# Substitutions in an antibody Fv modelled against a DUF3143 protein

The target is a DUF3143 domain-containing protein from an unclassified Pseudanabaena.

Target sequence: MHLPSSDTPLYNHPLPAIESWLQNQGCKQDKNNVSSWYVRRNGWEAEISMDIEEIRVRYINAIAGNKDIQRVFPYSLSRRDIEDAIFTGP

Starting Fv, numbered sequentially along each chain: VH: EVQLQQSGPELVKPGASVKISCKASGYTFTDYYINWVKQSHGKSLEWIGDITPNSGETSYNQKFKARATLTVDKSSSTAYMELRSLTSEDSAVYYCVKESLNRKNGQLEVVWGTGTTVTVSS VL: DIVMTQSPASLAVSLGQRATISCRASKSYSSSSKKSVHWYQQKPGQPPKLLIYLASNLESGVPVRFSGSGSGTDFTLNIHPVEEEDVATYYCQHTYGFLETFGSGTKLEIK

In silico complex, binder last:
């Protein structure tokens, strides 16, 4: 799938382009929920939820005591900005 | 029709390696991950791991992580599982499995490969 | 990691009666995994066949006498009425994130 330029707001991406982007980042789509994605990096992991109004990211066990960090991002951000915010980690 | 055709039976000695192939047809190979599952005769199923063909990303069951390697060849729509340092406990039938969630109706669609019998004997 | 405890290991049921098979997950990971259990049927010489997905949804082409229920940690497969063609081994499977785990299986027999 050819992606829009990385300066394009995410809401201007067709759904297949968003899914291709997430796959290219090494994310694994939830086998049971097409809106949910998992990512594992060196030193952290997260669940990414593509909700109707926002992107929700849950960094699993990111705080001492095995607690999660949640962050939300609007679809009005460019793909580059969302990519940098999510995949830099907690 | 979706099909996963696996390579034929393998007879190998302890300590050796085996590489099993799984050729996919009837769908876009790079769109769906491939799982690998072990079944010992008369025993339960064990998930070995999966691979995302588009990116090559893998996930492994910790039990197999040190000895198993999952790869793909996109040009031939073929997935591979290599298992090293074989023992008699590795004698089993090995399956590749395509899982896909139908976006329109939310159904889980699962296709199992033909199975590959591996026999480890001295 | 999740351990799936499946019971019973074997079950003998008269034709027309109810067979009930249970799976318990050692942990429930999150709301997204509360119903992430699937049920498979396997007959000798064949690969497993999906019966029930996401705890309670019947796979296309599977008879309505199969049903599933459960959420969180406790899951059940019911077969009612049991027919001769149901002789098989049944497995539950849990999936979450980067992990999948199968139950140990239940062998169903008629008598």
């Amino acid at each position: 799938m050819h992606l829009p330029s990385s300066d394009t707001p995410l809401y201007n991406h067709p759904l297949p382009a968003i899914e291709s982007w997430l796959q290219n980042q090494g994310c694994k789509q939830d086998k049971n929920n097409v809106s949910s994605w998992y990512v594992r990096r060196n030193g952290w992991e997260a669940e990414i939820s593509m909700d109707i109004e926002e992107i929700r990211v849950r960094y699993i066990n990111a705080i001492a005591g095995n607690k999660d960090i949640q962050r939300v991002f609007p679809y009005s951000l460019s793909r580059r900005d969302i990519e940098d915010a999510i995949f830099t980690g907690p | 029709e979706v099909q996963l055709q696996q390579s034929g039976p393998e007879l190998v000695k302890p300590g050796a390696s085996v590489k099993i192939s799984c050729k996919a047809s009837g769908y876009t190979f790079t769109d769906y991950y491939i799982n690998w599952v072990k079944q010992s005769h008369g025993k339960s199923l064990e998930w070995i791991g999966d691979i995302t063909p588009n990116s090559g990303e893998t996930s492994y069951n910790q039990k197999f992580k040190a000895r198993a390697t999952l790869t793909v060849d996109k040009s031939s729509s073929t997935a591979y599982m290599e298992l090293r340092s074989l023992t008699s406990e590795d004698s089993a039938v090995y399956y590749c499995v395509k899982e896909s969630l139908n976006r329109k109706n939310g159904q889980l669609e699962v296709v199992w490969g033909t199975g590959t019998t591996v026999t480890v004997s001295s | 990691d999740i351990v799936m405890t499946q019971s019973p290991a074997s079950l003998a049921v008269s034709l027309g009666q109810r067979a009930t098979i249970s799976c318990r997950a050692s942990k429930s990971y999150s709301s997204s995994s509360k119903k992430s259990v699937h049920w498979y049927q396997q007959k000798p010489g064949q690969p497993p066949k999906l019966l029930i997905y996401l705890a309670s949804n019947l796979e296309s082409g599977v008879p309505v006498r199969f049903s599933g229920s459960g959420s969180g940690t406790d899951f059940t497969l019911n077969i009612h009425p049991v027919e001769e063609e149901d002789v098989a081994t049944y497995y539950c499977q849990h999936t979450y994130g980067f992990l999948e785990t199968f139950g140990s299986g239940t062998k169903l027999e008629i008598k």

Every structure and effect described here comes from computational prediction, not measurement.

1. Light L54→F, in CDR-L2, replaces a leucine that packs on target N32. For this variant, the interface is predicted to be weaker, and the starting design remains the reference. No reliable pose emerges, so it is only an inference that the ring is too bulky here.

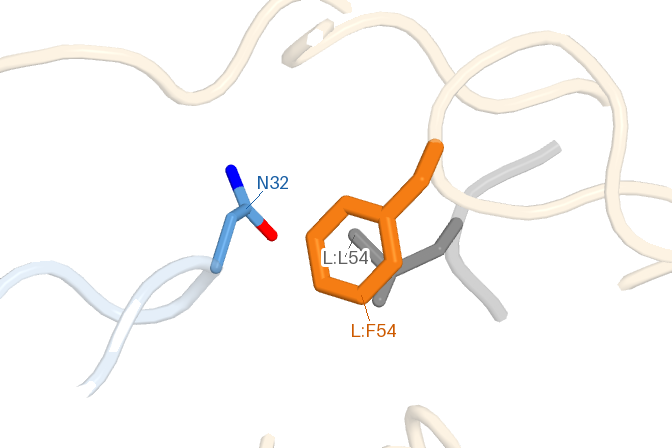
Light L54→F beside target N32, with the old side chain gray, the new one orange and target residues blue. Throughout, dashed lines are the polar contacts of just the one model drawn; some don't hold up in repeat predictions, and the text doesn't count them.

2. Heavy E57→L, in CDR-H2, replaces a glutamate lying against target G26. The binder ends up with better predicted binding and becomes the reference. Leucine keeps that contact and reaches target K28, probably suiting the lysine's hydrocarbon stem. Heavy N54 and S59 gain hydrogen bonds to target Q23 and K28 respectively, while light S36 loses its bond to target N32.

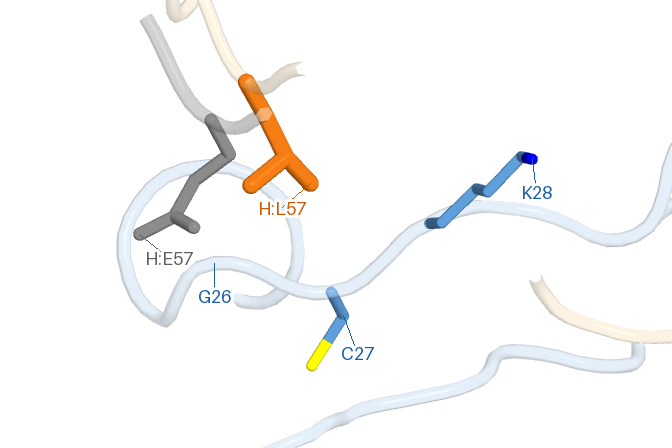
Heavy E57→L with target G26, C27 and K28.

3. Heavy S55→A, L57→Q and R103→K accompany light F98→Y. The old residues respectively graze target Q23, pack on G26 and K28, form a salt bridge with E19, and cover K28, Y38, V39 and R40. Modelled binding moves neither up nor down, so the reference stands. Heavy Q57 and light Y98 hydrogen-bond to the target backbone, while heavy K103 trades the salt bridge for packing on target V34. Gains and losses may cancel.

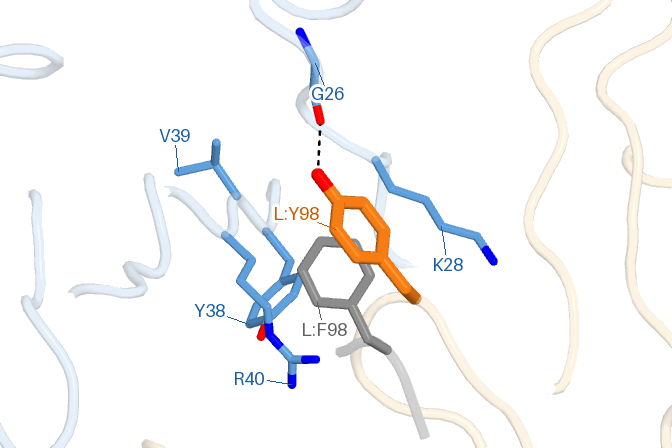
Light F98→Y with target G26, K28, Y38, V39 and R40.

4. Heavy E99→Q, in CDR-H3, neutralizes a glutamate that only brushes target K31 in the reference. Given this substitution, the binder is predicted to bind better, and it is carried forward. Glutamine touches the lysine just as lightly, so contacts do not explain the gain. With heavy D50 and light E100 already near target K31, another carboxylate may cost more to bury than it returns.

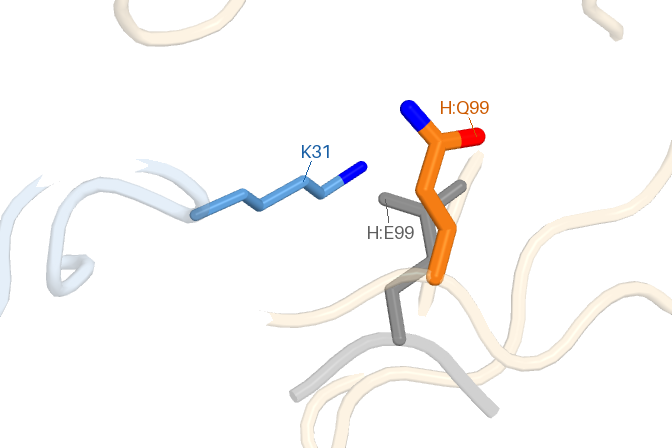
Heavy E99→Q beside target K31.

5. Heavy Y33→F, in CDR-H1, is paired with light T95→Y, in CDR-L3. The tyrosine packs on target K28, Q29 and K31 and hydrogen-bonds to the Q29 backbone; the threonine hydrogen-bonds to target N32. The variant behaves as an improved binder in the model and becomes the reference. Both hydrogen bonds go, but heavy F33 retains the packing and light Y95 joins it against target K31. Enclosing the lysine with rings may help, though neither substitution is isolated.

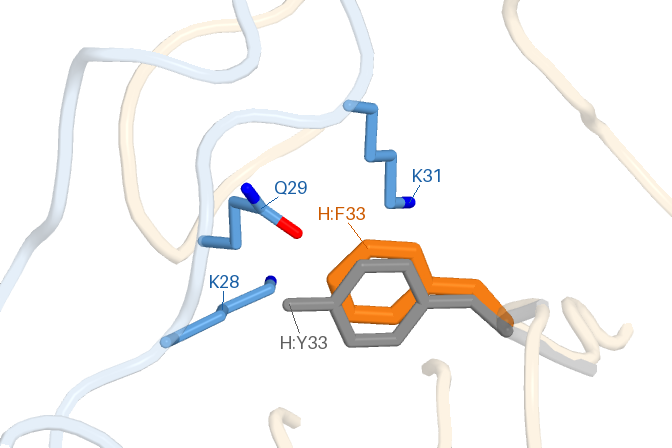
Heavy Y33→F with target K28, Q29 and K31.

6. Light S32→L, in CDR-L1, replaces a serine that hydrogen-bonds to target Y38 and E47. The predicted interface is about as strong as before, and the reference is unchanged. Leucine packs on target S36, Y38 and E47, all in strands, apparently an even exchange for the polar contacts.

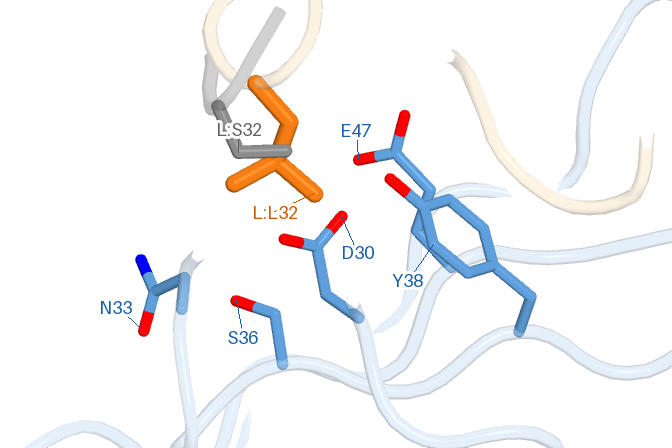
Light S32→L with target S36, Y38 and E47.

7. Heavy D50→N, in CDR-H2, comes with heavy L101→I, in CDR-H3. The aspartate forms salt bridges with target K28 and K31, and the leucine packs on target N32. The binder ends up far worse in predicted binding and is discarded. It cannot be placed with confidence. Losing the charge between the lysines is a plausible cause, but isoleucine's branching could also contribute.

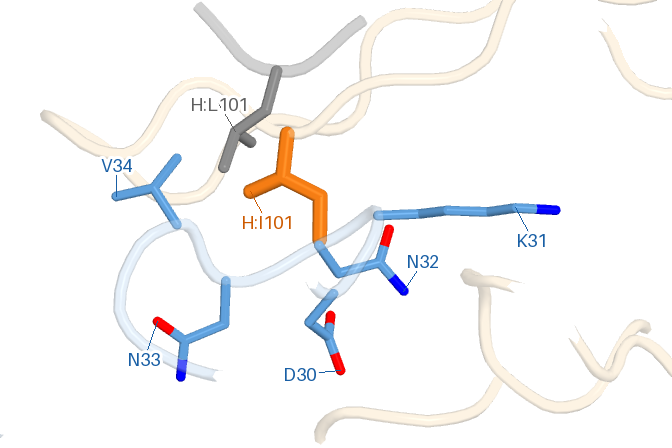
Heavy L101→I, overlaid on the reference pose, with target K31, N32, N33 and V34.

8. Heavy Q99→E is combined with light S30→W, in CDR-L1. The glutamine now packs on target K31 and hydrogen-bonds to N32, while the serine hydrogen-bonds to target R58. Modelled binding moves sharply downward, and the reference stands. The binding mode is uncertain. Glutamate was already the less favored residue at heavy 99, and tryptophan may add crowding.

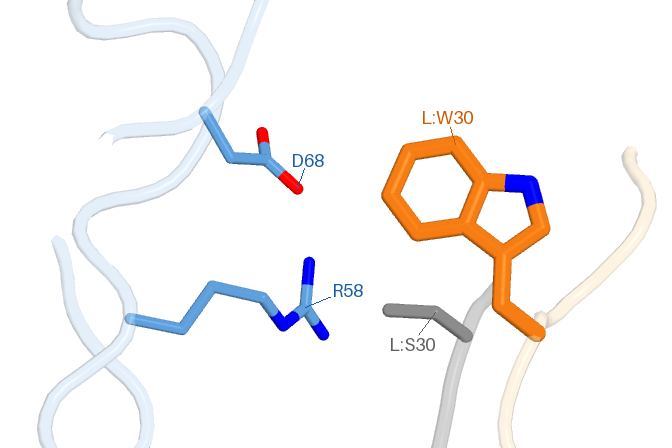
Light S30→W with target R58 and D68.

9. Heavy S55→D, L57→V and S59→G accompany light Y95→F. Heavy S55 grazes target Q23, heavy L57 and S59 respectively pack on and hydrogen-bond to target K28, and light Y95 lies against target K31. With these substitutions, the binder is expected to bind much worse, so none is kept. No dependable pose results. Shortening both CDR-H2 partners of target K28 may matter, but blame cannot be assigned.

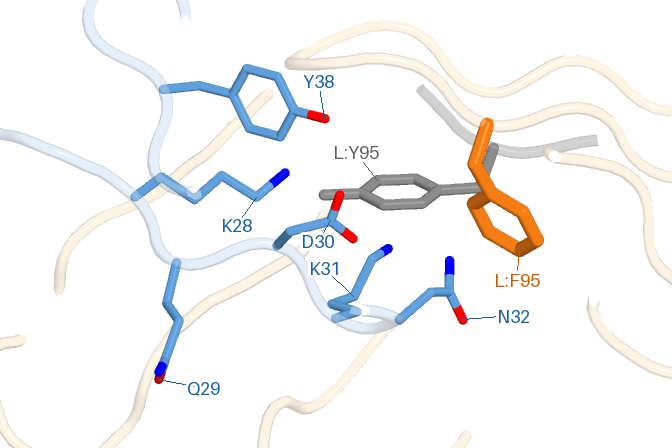
Light Y95→F with target D30, K31 and N32.

10. Heavy R103→I, in CDR-H3, replaces an arginine that forms a salt bridge with target E19, on a helix, and packs on target V34. The variant behaves as a severely compromised binder in the model and is dropped. Its placement is unresolved. Since lysine was tolerated in variant 3 without the salt bridge, the position may need length or positive charge more than that particular pairing.

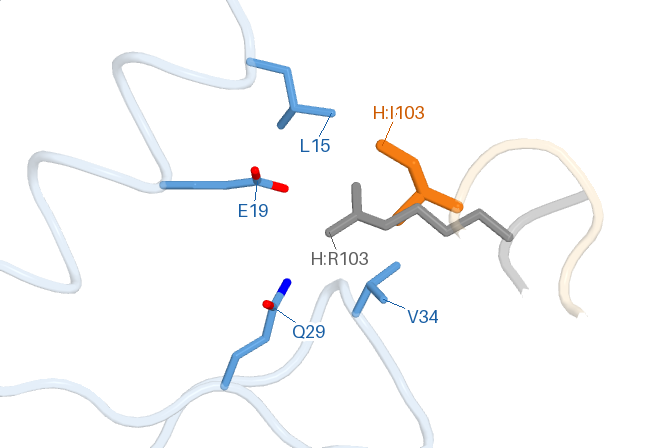
Heavy R103→I with target L15, E19, Q29 and V34.

11. Heavy L57→Y replaces the leucine resting on target K28. The predicted interface is far weaker, and leucine stays. No convincing complex forms. Glutamate, glutamine and leucine have all been accommodated here, which suggests that a large, rigid ring does not fit.

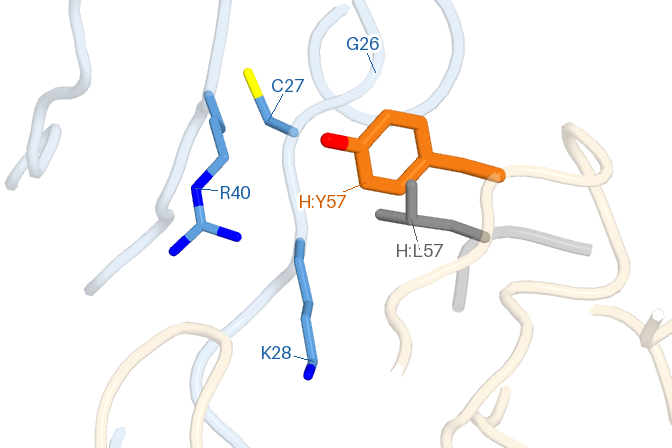
Heavy L57→Y with target G26, C27, K28 and R40.

12. Light E100→D, in CDR-L3, shortens a side chain that forms a salt bridge with target K31. The binder ends up with better predicted binding and becomes the reference. The salt bridge persists, so the contacts offer no explanation. Aspartate may hold the charge in place with less flexibility to lose.

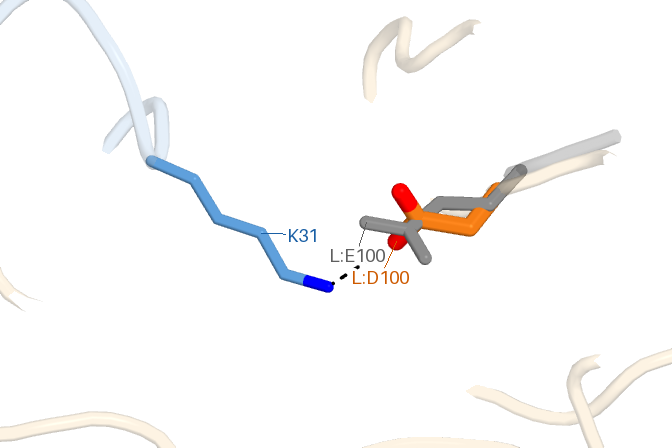
Light E100→D beside target K31.

13. Heavy Y32→G, T52→V and L101→M accompany light S32→L. Heavy Y32 has no steady target contact, heavy T52 grazes target Q23, heavy L101 packs on target N32, and light S32 hydrogen-bonds to target E47. Modelled binding moves upward, and this variant becomes the reference. Heavy M101 reaches target V34 as well as N32, light L32 covers target S36, Y38 and E47, and light Y96 gains packing on E47. Heavy G32 and V52 add no contacts. Broader packing may be responsible, although light L32 alone made no difference earlier and no single substitution can be credited.

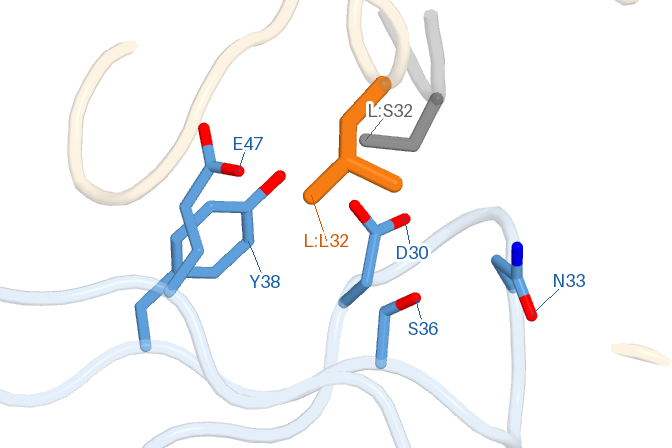
Light S32→L with target S36, Y38 and E47.

14. Heavy L57→Y and R103→P accompany light Y95→F and Y96→F. The heavy residues contact target K28 and target E19 and V34, respectively. Light Y95 packs on target D30 and K31 and hydrogen-bonds to the K31 backbone; light Y96 packs on target Y38 and E47 and hydrogen-bonds to E47. So altered, the binder is predicted to bind much worse, and the reference stands. The pose is unreliable. Heavy Y57 was damaging alone, so little can be concluded about removing the light-chain hydroxyls.

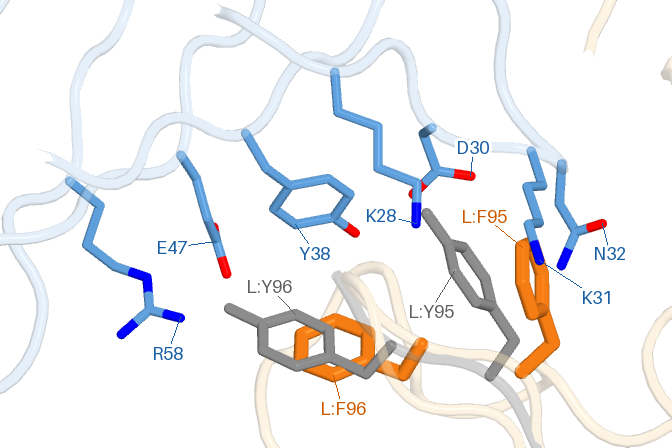
Light Y95→F and Y96→F, overlaid on the reference pose, with target D30, K31, Y38 and E47.

15. Heavy F33→Y accompanies light L32→S, N57→K and Y95→S. Heavy F33 packs on target K28, Q29 and K31, light L32 on target S36, Y38 and E47, and light Y95 on target D30 and K31; light N57 has no steady contact. The variant behaves as a poorer binder in the model and is not kept. Heavy Y33 hydrogen-bonds to the target Q29 backbone but leaves K28, and light S95 hydrogen-bonds to target N32. Light S32 and K57 make no lasting contact, and light S30 and S36 lose hydrogen bonds. The new bonds apparently cannot offset these losses and the reduced packing.

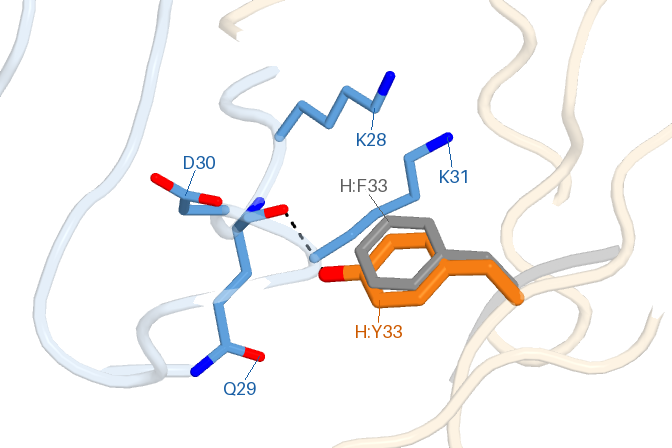
Heavy F33→Y with target K28, Q29, D30 and K31.

16. Heavy L57→K is paired with light Y29→F, in CDR-L1. The leucine packs on target K28, while the tyrosine has no steady target contact. The predicted interface is far weaker, and the reference stands. No trustworthy pose is found. Repulsion between heavy K57 and target K28 is plausible, though an indirect effect of light F29 is not excluded.

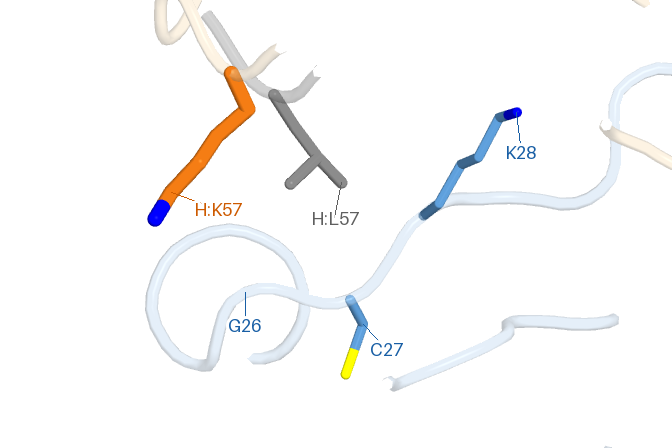
Heavy L57→K, overlaid on the reference pose, with target G26, C27 and K28.

17. Heavy T58→I, in CDR-H2, replaces a threonine with no persistent target contact. The binder ends up with about the same predicted binding, and threonine is retained. Isoleucine does not engage the target either, which probably explains the indifference.

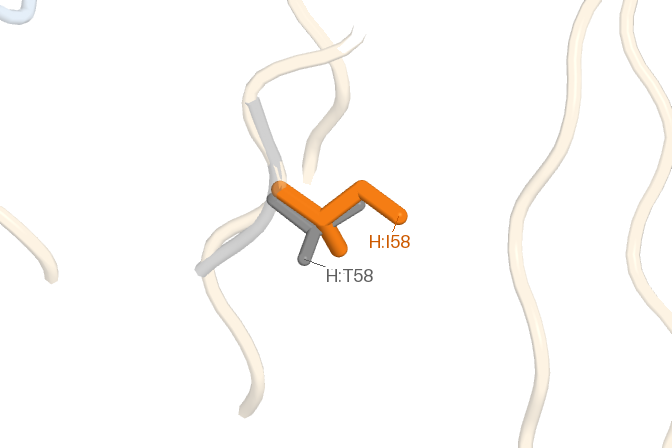
Heavy T58→I, with no target residue close enough to be drawn.

The best design is variant 13, which has a confidently modelled interface and is predicted to bind far better than the start. It carries heavy Y32→G, Y33→F, T52→V, E57→L, E99→Q and L101→M, with light S32→L, T95→Y and E100→D.

Final sequence: VH: EVQLQQSGPELVKPGASVKISCKASGYTFTDGFINWVKQSHGKSLEWIGDIVPNSGLTSYNQKFKARATLTVDKSSSTAYMELRSLTSEDSAVYYCVKQSMNRKNGQLEVVWGTGTTVTVSS VL: DIVMTQSPASLAVSLGQRATISCRASKSYSSLSKKSVHWYQQKPGQPPKLLIYLASNLESGVPVRFSGSGSGTDFTLNIHPVEEEDVATYYCQHYYGFLDTFGSGTKLEIK

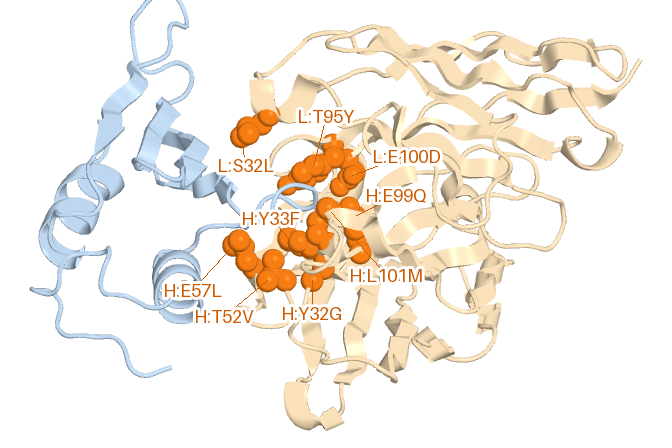
The final complex, with the target pale blue, the binder pale orange and side chains that differ from the start as orange spheres.

The predictions favor a binder centered on the target loop containing K28, K31 and N32. Aspartates at heavy 50 and light 100 meet the lysine charges, while rings at heavy 33, light 95 and light 98 pack against the lysines. Neutral glutamine is preferred to glutamate at heavy 99, and medium-sized leucine suits heavy 57 and light 54. At the edges, the favored design places long, positive heavy R103 by target E19, heavy M101 on target V34, and light L32 and Y96 on target Y38 and E47.

The clearest things to avoid, according to the predictions, are aromatic rings at heavy 57 or light 54 and a short, branched hydrophobic residue at heavy 103. Neutralizing heavy D50, placing lysine at heavy 57 and enlarging light S30 also look unfavorable, although each was tested only alongside other substitutions.